Researcher: A histidine sits at the end of a helix in this site, with the nanobody's CDR1 and CDR2 gathered around it. The target is an antitoxin Xre/MbcA/ParS-like toxin-binding domain-containing protein from Pollutimonas, possibly just one domain of it.

Target sequence: MDPIERILVVQHGIEAENFTNVAQSMRLSKERVAAILGMGASTLDRKIQTKKLLTTDQSERLVATAKLIGQVQTMVEESGDPKGFDAAQWFATWLDKPLSALGGHKPAEIMNTAEGRELVSKLLSTAQSGAYV

Starting nanobody: QVQLQESGGGLVQPGGSLRLSCAASGDISKFNLMGWYRQAPGHQRELVAVKNRRGNAVYTESVKGRFTISRDNARKMVYLQMNSLKPEDTAVYYCNALYVGIKNGLLVATHYWGQGTQVTVSS

Modeller: That is the target's H12, numbering each chain sequentially rather than by an antibody scheme. All structures and binding effects here are computed estimates, untested by experiment. Each variant is compared with the parent, the best design so far.

Researcher: What does I102→F do in the binder's CDR3?

Modeller: It is predicted to weaken binding. Isoleucine packs against the target's N18, V22, L62 and A66, while its backbone hydrogen-bonds to N18 and N21. Phenylalanine keeps the packing and reaches I14, but those bonds disappear, as does the hold of the binder's N32 on H12. The ring probably displaces the loop.

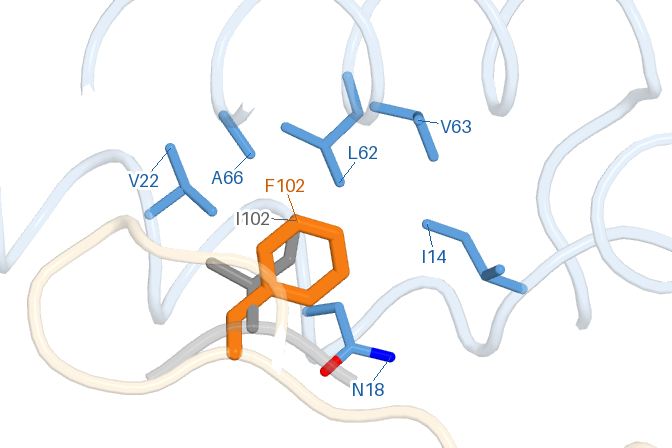
I102→F is shown with the old side chain gray, the new one orange, and target residues, including N18, V22, L62 and A66, blue. These views use one predicted model apiece and draw its polar contacts as dashes; some don't hold up in repeat predictions, and the text doesn't count them.

Researcher: And N52→V in CDR2?

Modeller: The predicted effect is neutral. Asparagine hydrogen-bonds to the target's L8 backbone and rests against H12. Valine touches both without the bond, and the binder's R54 loses its packing on H12. Compact nonpolar contact may compensate. The parent stays.

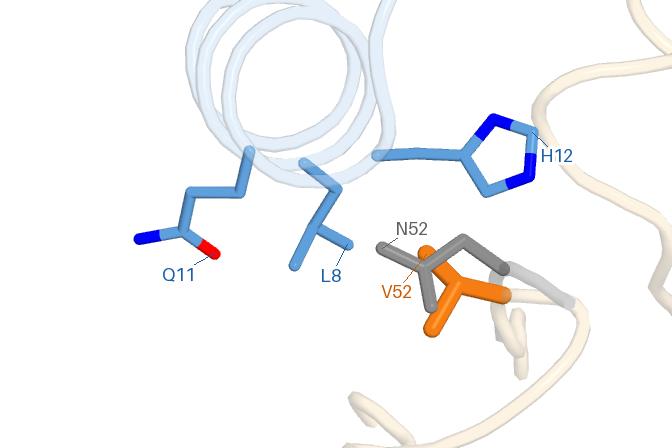
N52→V is shown beside target L8, Q11 and H12.

Researcher: What about R53→A in CDR2 together with A109→E in CDR3?

Modeller: The calculation favors the pair, and both edits enter the parent. Arginine only grazes the target's H12, whereas A53 bonds to it through the backbone. Glutamate keeps alanine's contact with the target's M1 and adds a hydrogen bond to its backbone. The binder's L98 loses contact with E5. This variant alone cannot apportion the credit.

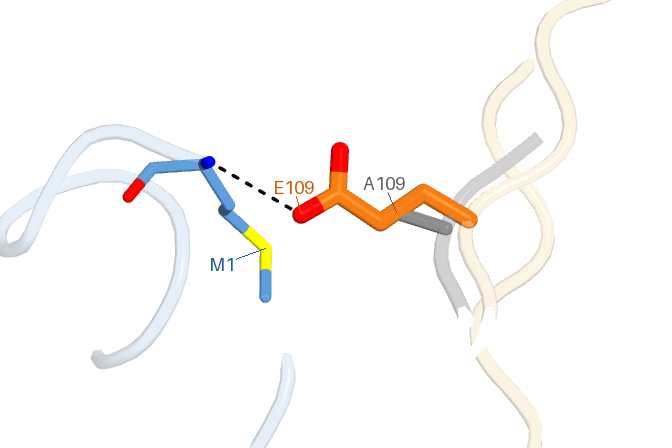
A109→E is shown beside target M1.

Researcher: How does V58→A in CDR2 fare?

Modeller: It is predicted to strengthen binding and is carried forward. Both side chains lie against the target's I4 and L8, while the binder's K30 and N32 lose packing on E15 and H12, respectively. The contacts don't explain the gain, though a smaller group may fit more comfortably.

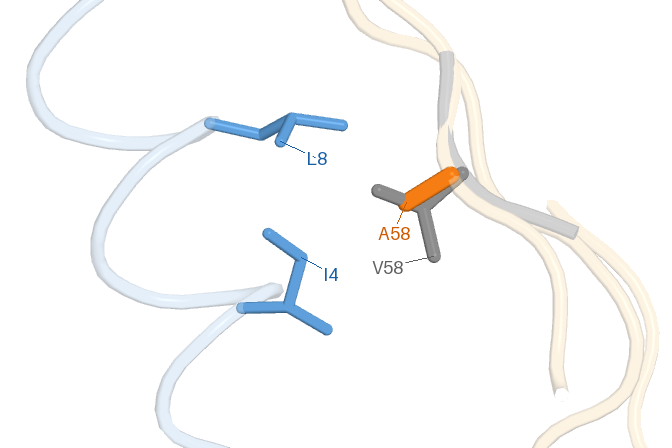
V58→A is shown against target I4 and L8.

Researcher: Suppose we make E109→L?

Modeller: The predicted effect is negative, so glutamate stays. Both residues pack against the target's M1, and in this comparison glutamate shows no hydrogen bond to lose. The cause is unclear.

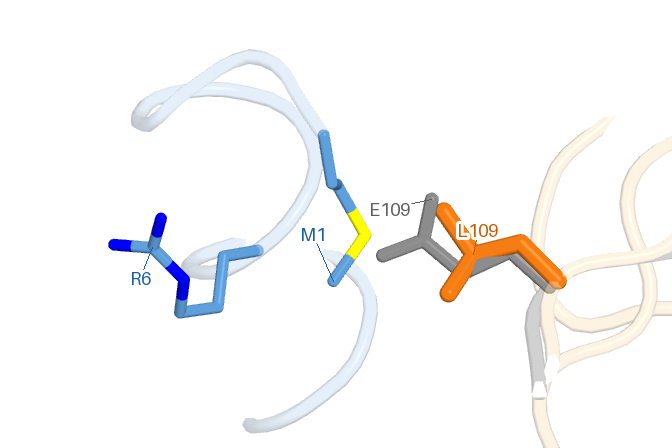
E109→L is shown near target M1 and R6.

Researcher: And E109→V with N104→I, also in CDR3?

Modeller: Predicted binding is about the same, and neither is kept. Valine preserves the contact with the target's M1, while position 104 only brushes S25 and A88 with either side chain. Leucine's penalty at 109 may therefore not extend to every nonpolar residue.

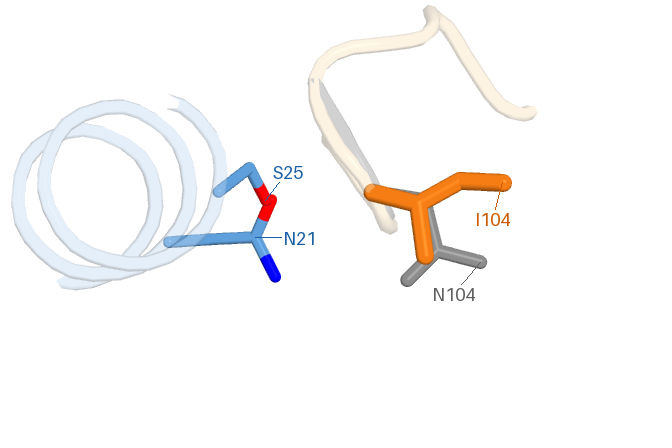
N104→I is shown near target N21 and S25.

Researcher: What if A53→R restores the original arginine?

Modeller: The calculation has no real preference, so alanine remains. Here alanine scarcely reaches the target's H12, while arginine packs against it and the binder's N32 regains its packing there. This suggests that A109→E supplied the earlier pair's gain, although the background now includes A58.

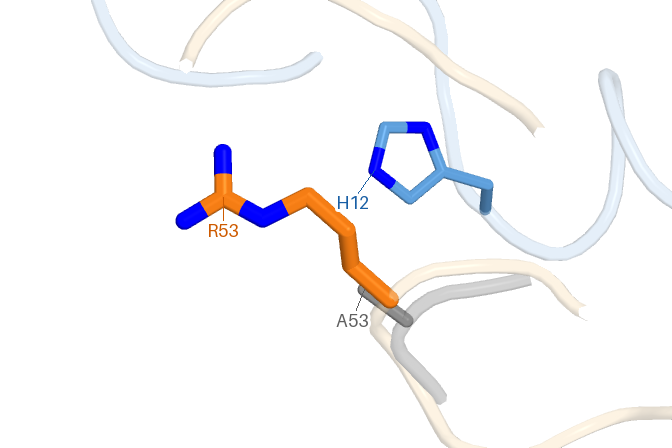
A53→R is shown beside target H12.

Researcher: What happens with H111→R in CDR3?

Modeller: This edit is favored by the calculation and joins the parent. Histidine hardly reaches the target's E5, but arginine forms a salt bridge with it. Its length and positive charge plausibly suit this glutamate, which also hydrogen-bonds to the binder's framework Y37.

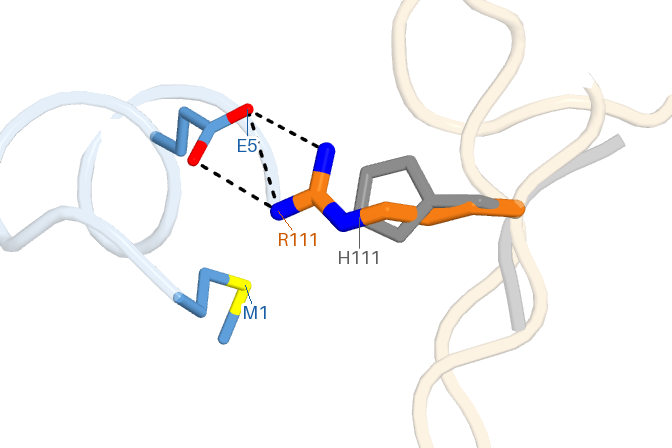
H111→R is shown with target M1 and E5.

Researcher: How about L33→I in CDR1 plus A57→P in CDR2?

Modeller: Together they are predicted to weaken binding, and both are dropped. Isoleucine covers the target's E5, L8 and V9 as leucine does, while proline gives up alanine's faint touch on L8. The binder's L47 gains contact with D2, but N56 leaves Q11 and A58 leaves L8. Proline's rigid backbone may disturb its neighbours, though either edit could be responsible.

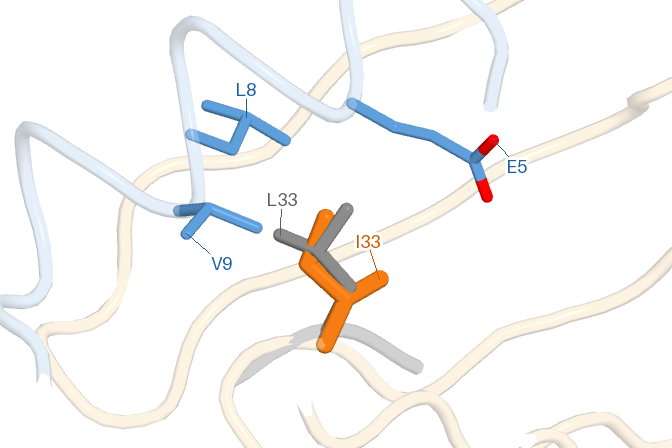
L33→I is shown against target E5, L8 and V9.

Researcher: And V50→A with N56→I, both in CDR2?

Modeller: The predicted effect is negligible, leaving the parent unchanged. Position 50 is marginal before and after, while isoleucine adds the target's L8 to asparagine's contact with Q11. The binder's L47 also picks up D2 and I4, and A53 picks up H12. More contact need not improve a prediction.

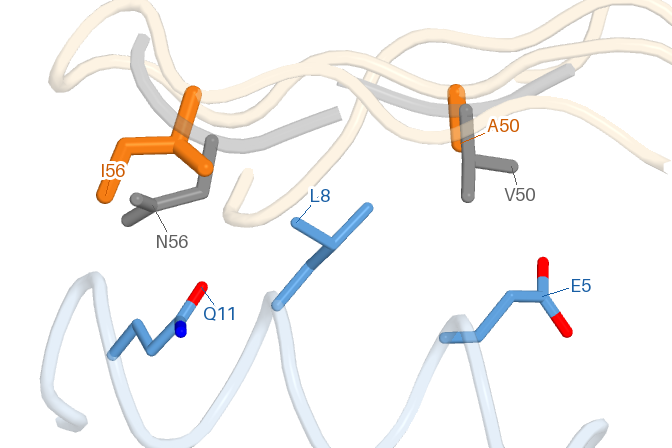
N56→I and V50→A are shown near target E5, L8 and Q11.

Researcher: What does G101→Y do in CDR3?

Modeller: It makes little predicted difference and is not adopted. Glycine and tyrosine both merely skim the target's N18, so the ring apparently finds room but no partner.

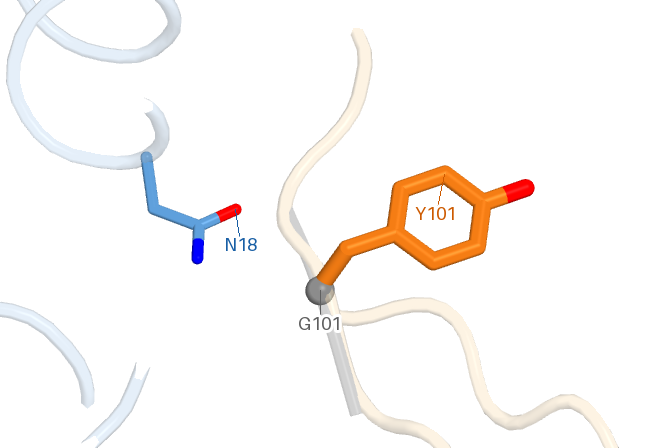
G101→Y is shown near target N18.

Researcher: What about A57→V combined with I102→V?

Modeller: The calculation puts this variant level with the parent, which stays. Position 57 remains on the fringe of the target's L8. V102 keeps the backbone bond to N18 and packing on N18 and V22, but lets go of N21, L62 and A66. Shrinking this residue seems better tolerated than enlarging it to phenylalanine.

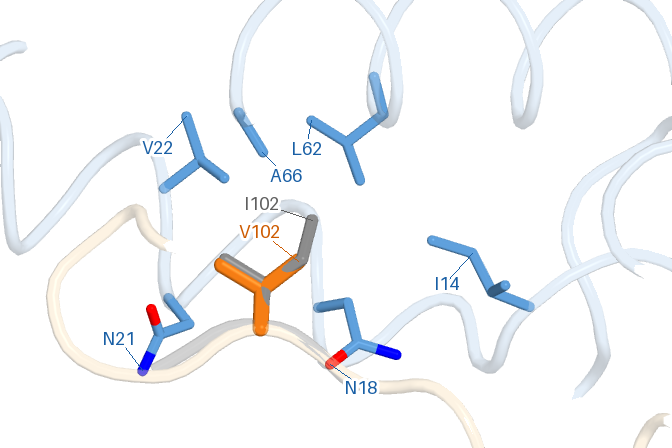
I102→V is shown among target N18, N21, V22, L62 and A66.

Researcher: And N52→M?

Modeller: It is strongly disfavored by the calculation. Methionine lies across the target's L8, Q11 and H12 without asparagine's bond to the L8 backbone. The binder's R54 loses both its hydrogen bond and its packing at H12, and N56 loses Q11. Valine also lacks the L8 bond yet is tolerated, so the likelier problem is a long side chain crowding its neighbours.

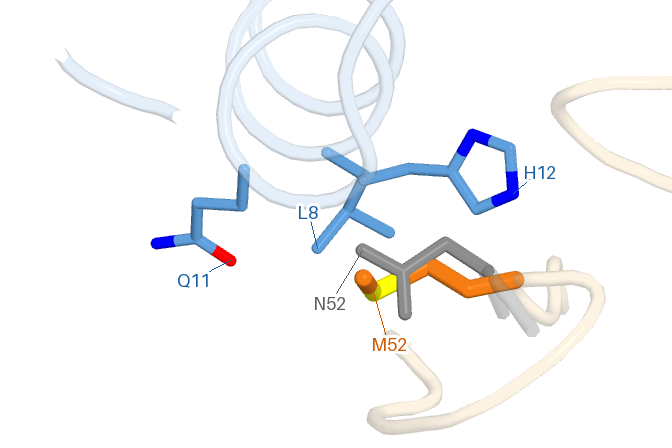
N52→M is shown against target L8, Q11 and H12.

Researcher: How does N104→I do alone?

Modeller: Predicted binding holds steady, and asparagine stays. Faint contacts with the target's S25 and A88 give way to a bond from the binder's backbone to N21, without evident benefit. That fits valine being tolerated at 109 in the earlier pair.

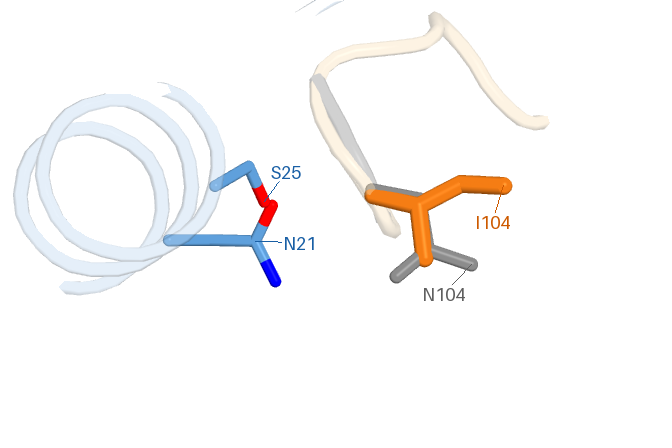
N104→I is shown beside target N21 and S25.

Researcher: What about shortening the acid with E109→D?

Modeller: The predicted effect is again neutral, so the parent stands. In this comparison glutamate packs on the target's M1 and bonds to its backbone, while aspartate barely reaches it. That bond therefore seems dispensable, leaving glutamate's advantage over leucine unexplained.

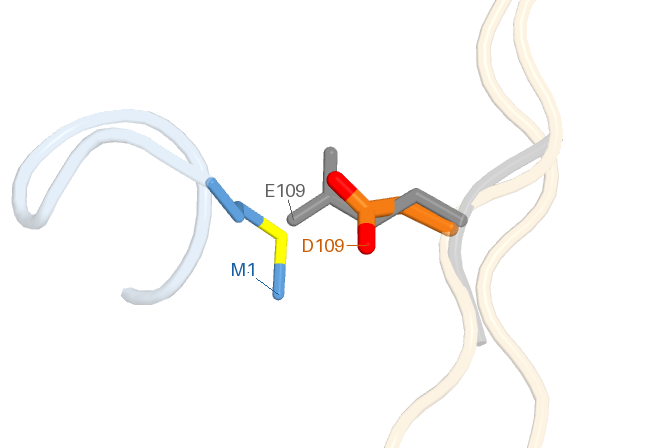
E109→D is shown near target M1.

Researcher: And G105→M in CDR3?

Modeller: It is predicted to weaken binding sharply. Glycine's backbone hydrogen-bonds to the target's S25. Methionine trades that for packing on V22, S25, I69 and A88, while the binder's L106 loses I69 and L107 loses A66. The added bulk probably pushes the loop out of position.

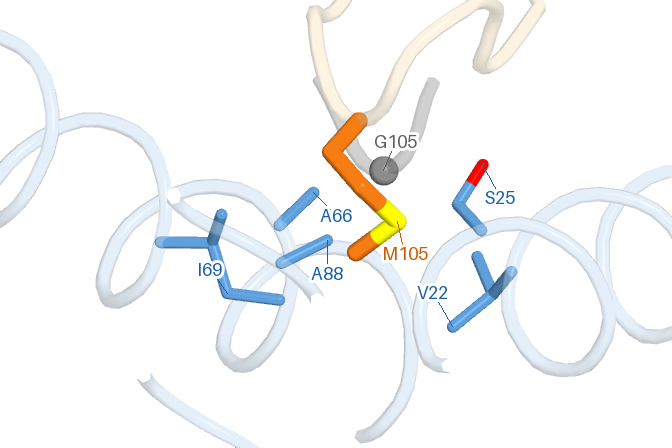
G105→M is shown among target V22, S25, I69 and A88.

Researcher: What if N52→M and G105→M come together?

Modeller: The predicted effect is strongly negative, as for each alone. M52 touches the target's L8 and H12, and M105 spreads over V22, S25, A66, I69 and A88. The bonds to L8 and S25 vanish, and the binder's R54 and N56 again lose H12 and Q11. New contacts from its L47 to D2 and L98 to E5 do not rescue the variant.

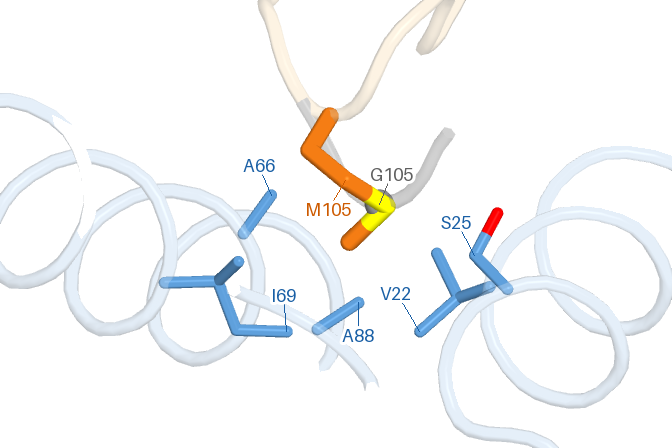
G105→M is shown with target V22, S25, A66, I69 and A88.

Researcher: Which design is best overall?

Modeller: The one carrying R53→A, V58→A, A109→E and H111→R. The calculation favors it over the start by a large margin, and its interface is confidently predicted.

Final nanobody: QVQLQESGGGLVQPGGSLRLSCAASGDISKFNLMGWYRQAPGHQRELVAVKNARGNAAYTESVKGRFTISRDNARKMVYLQMNSLKPEDTAVYYCNALYVGIKNGLLVETRYWGQGTQVTVSS

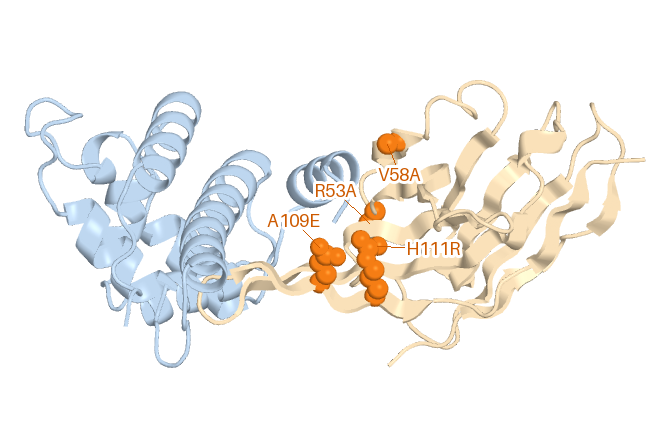
The final complex shows the target in pale blue, the binder in pale orange and side chains changed from the start as orange spheres.

Researcher: So what does this target want from a binder?

Modeller: Along the target's first helix, the predictions favor a positive R111 opposite E5, a small A58 against I4 and L8, and a compact residue at 52, asparagine or valine, beside H12. In the model, the binder's N32 and R54 also hold H12, L33 covers L8 and V9, Y37 bonds to E5 and Y99 to E15, though none of these is varied alone.

In CDR3, they favor a modest aliphatic residue at 102 with its backbone bonded to the target's N18, and glycine at 105 against S25, leaving the binder's L106 and L107 on the helix bearing A66 and I69. Near the target's M1, glutamate, aspartate or apparently valine suits position 109, while leucine is disfavored. Above all, the predictions argue against methionine at 52 or 105, and against phenylalanine at 102, where added bulk gains contacts of its own but costs those of other binder residues.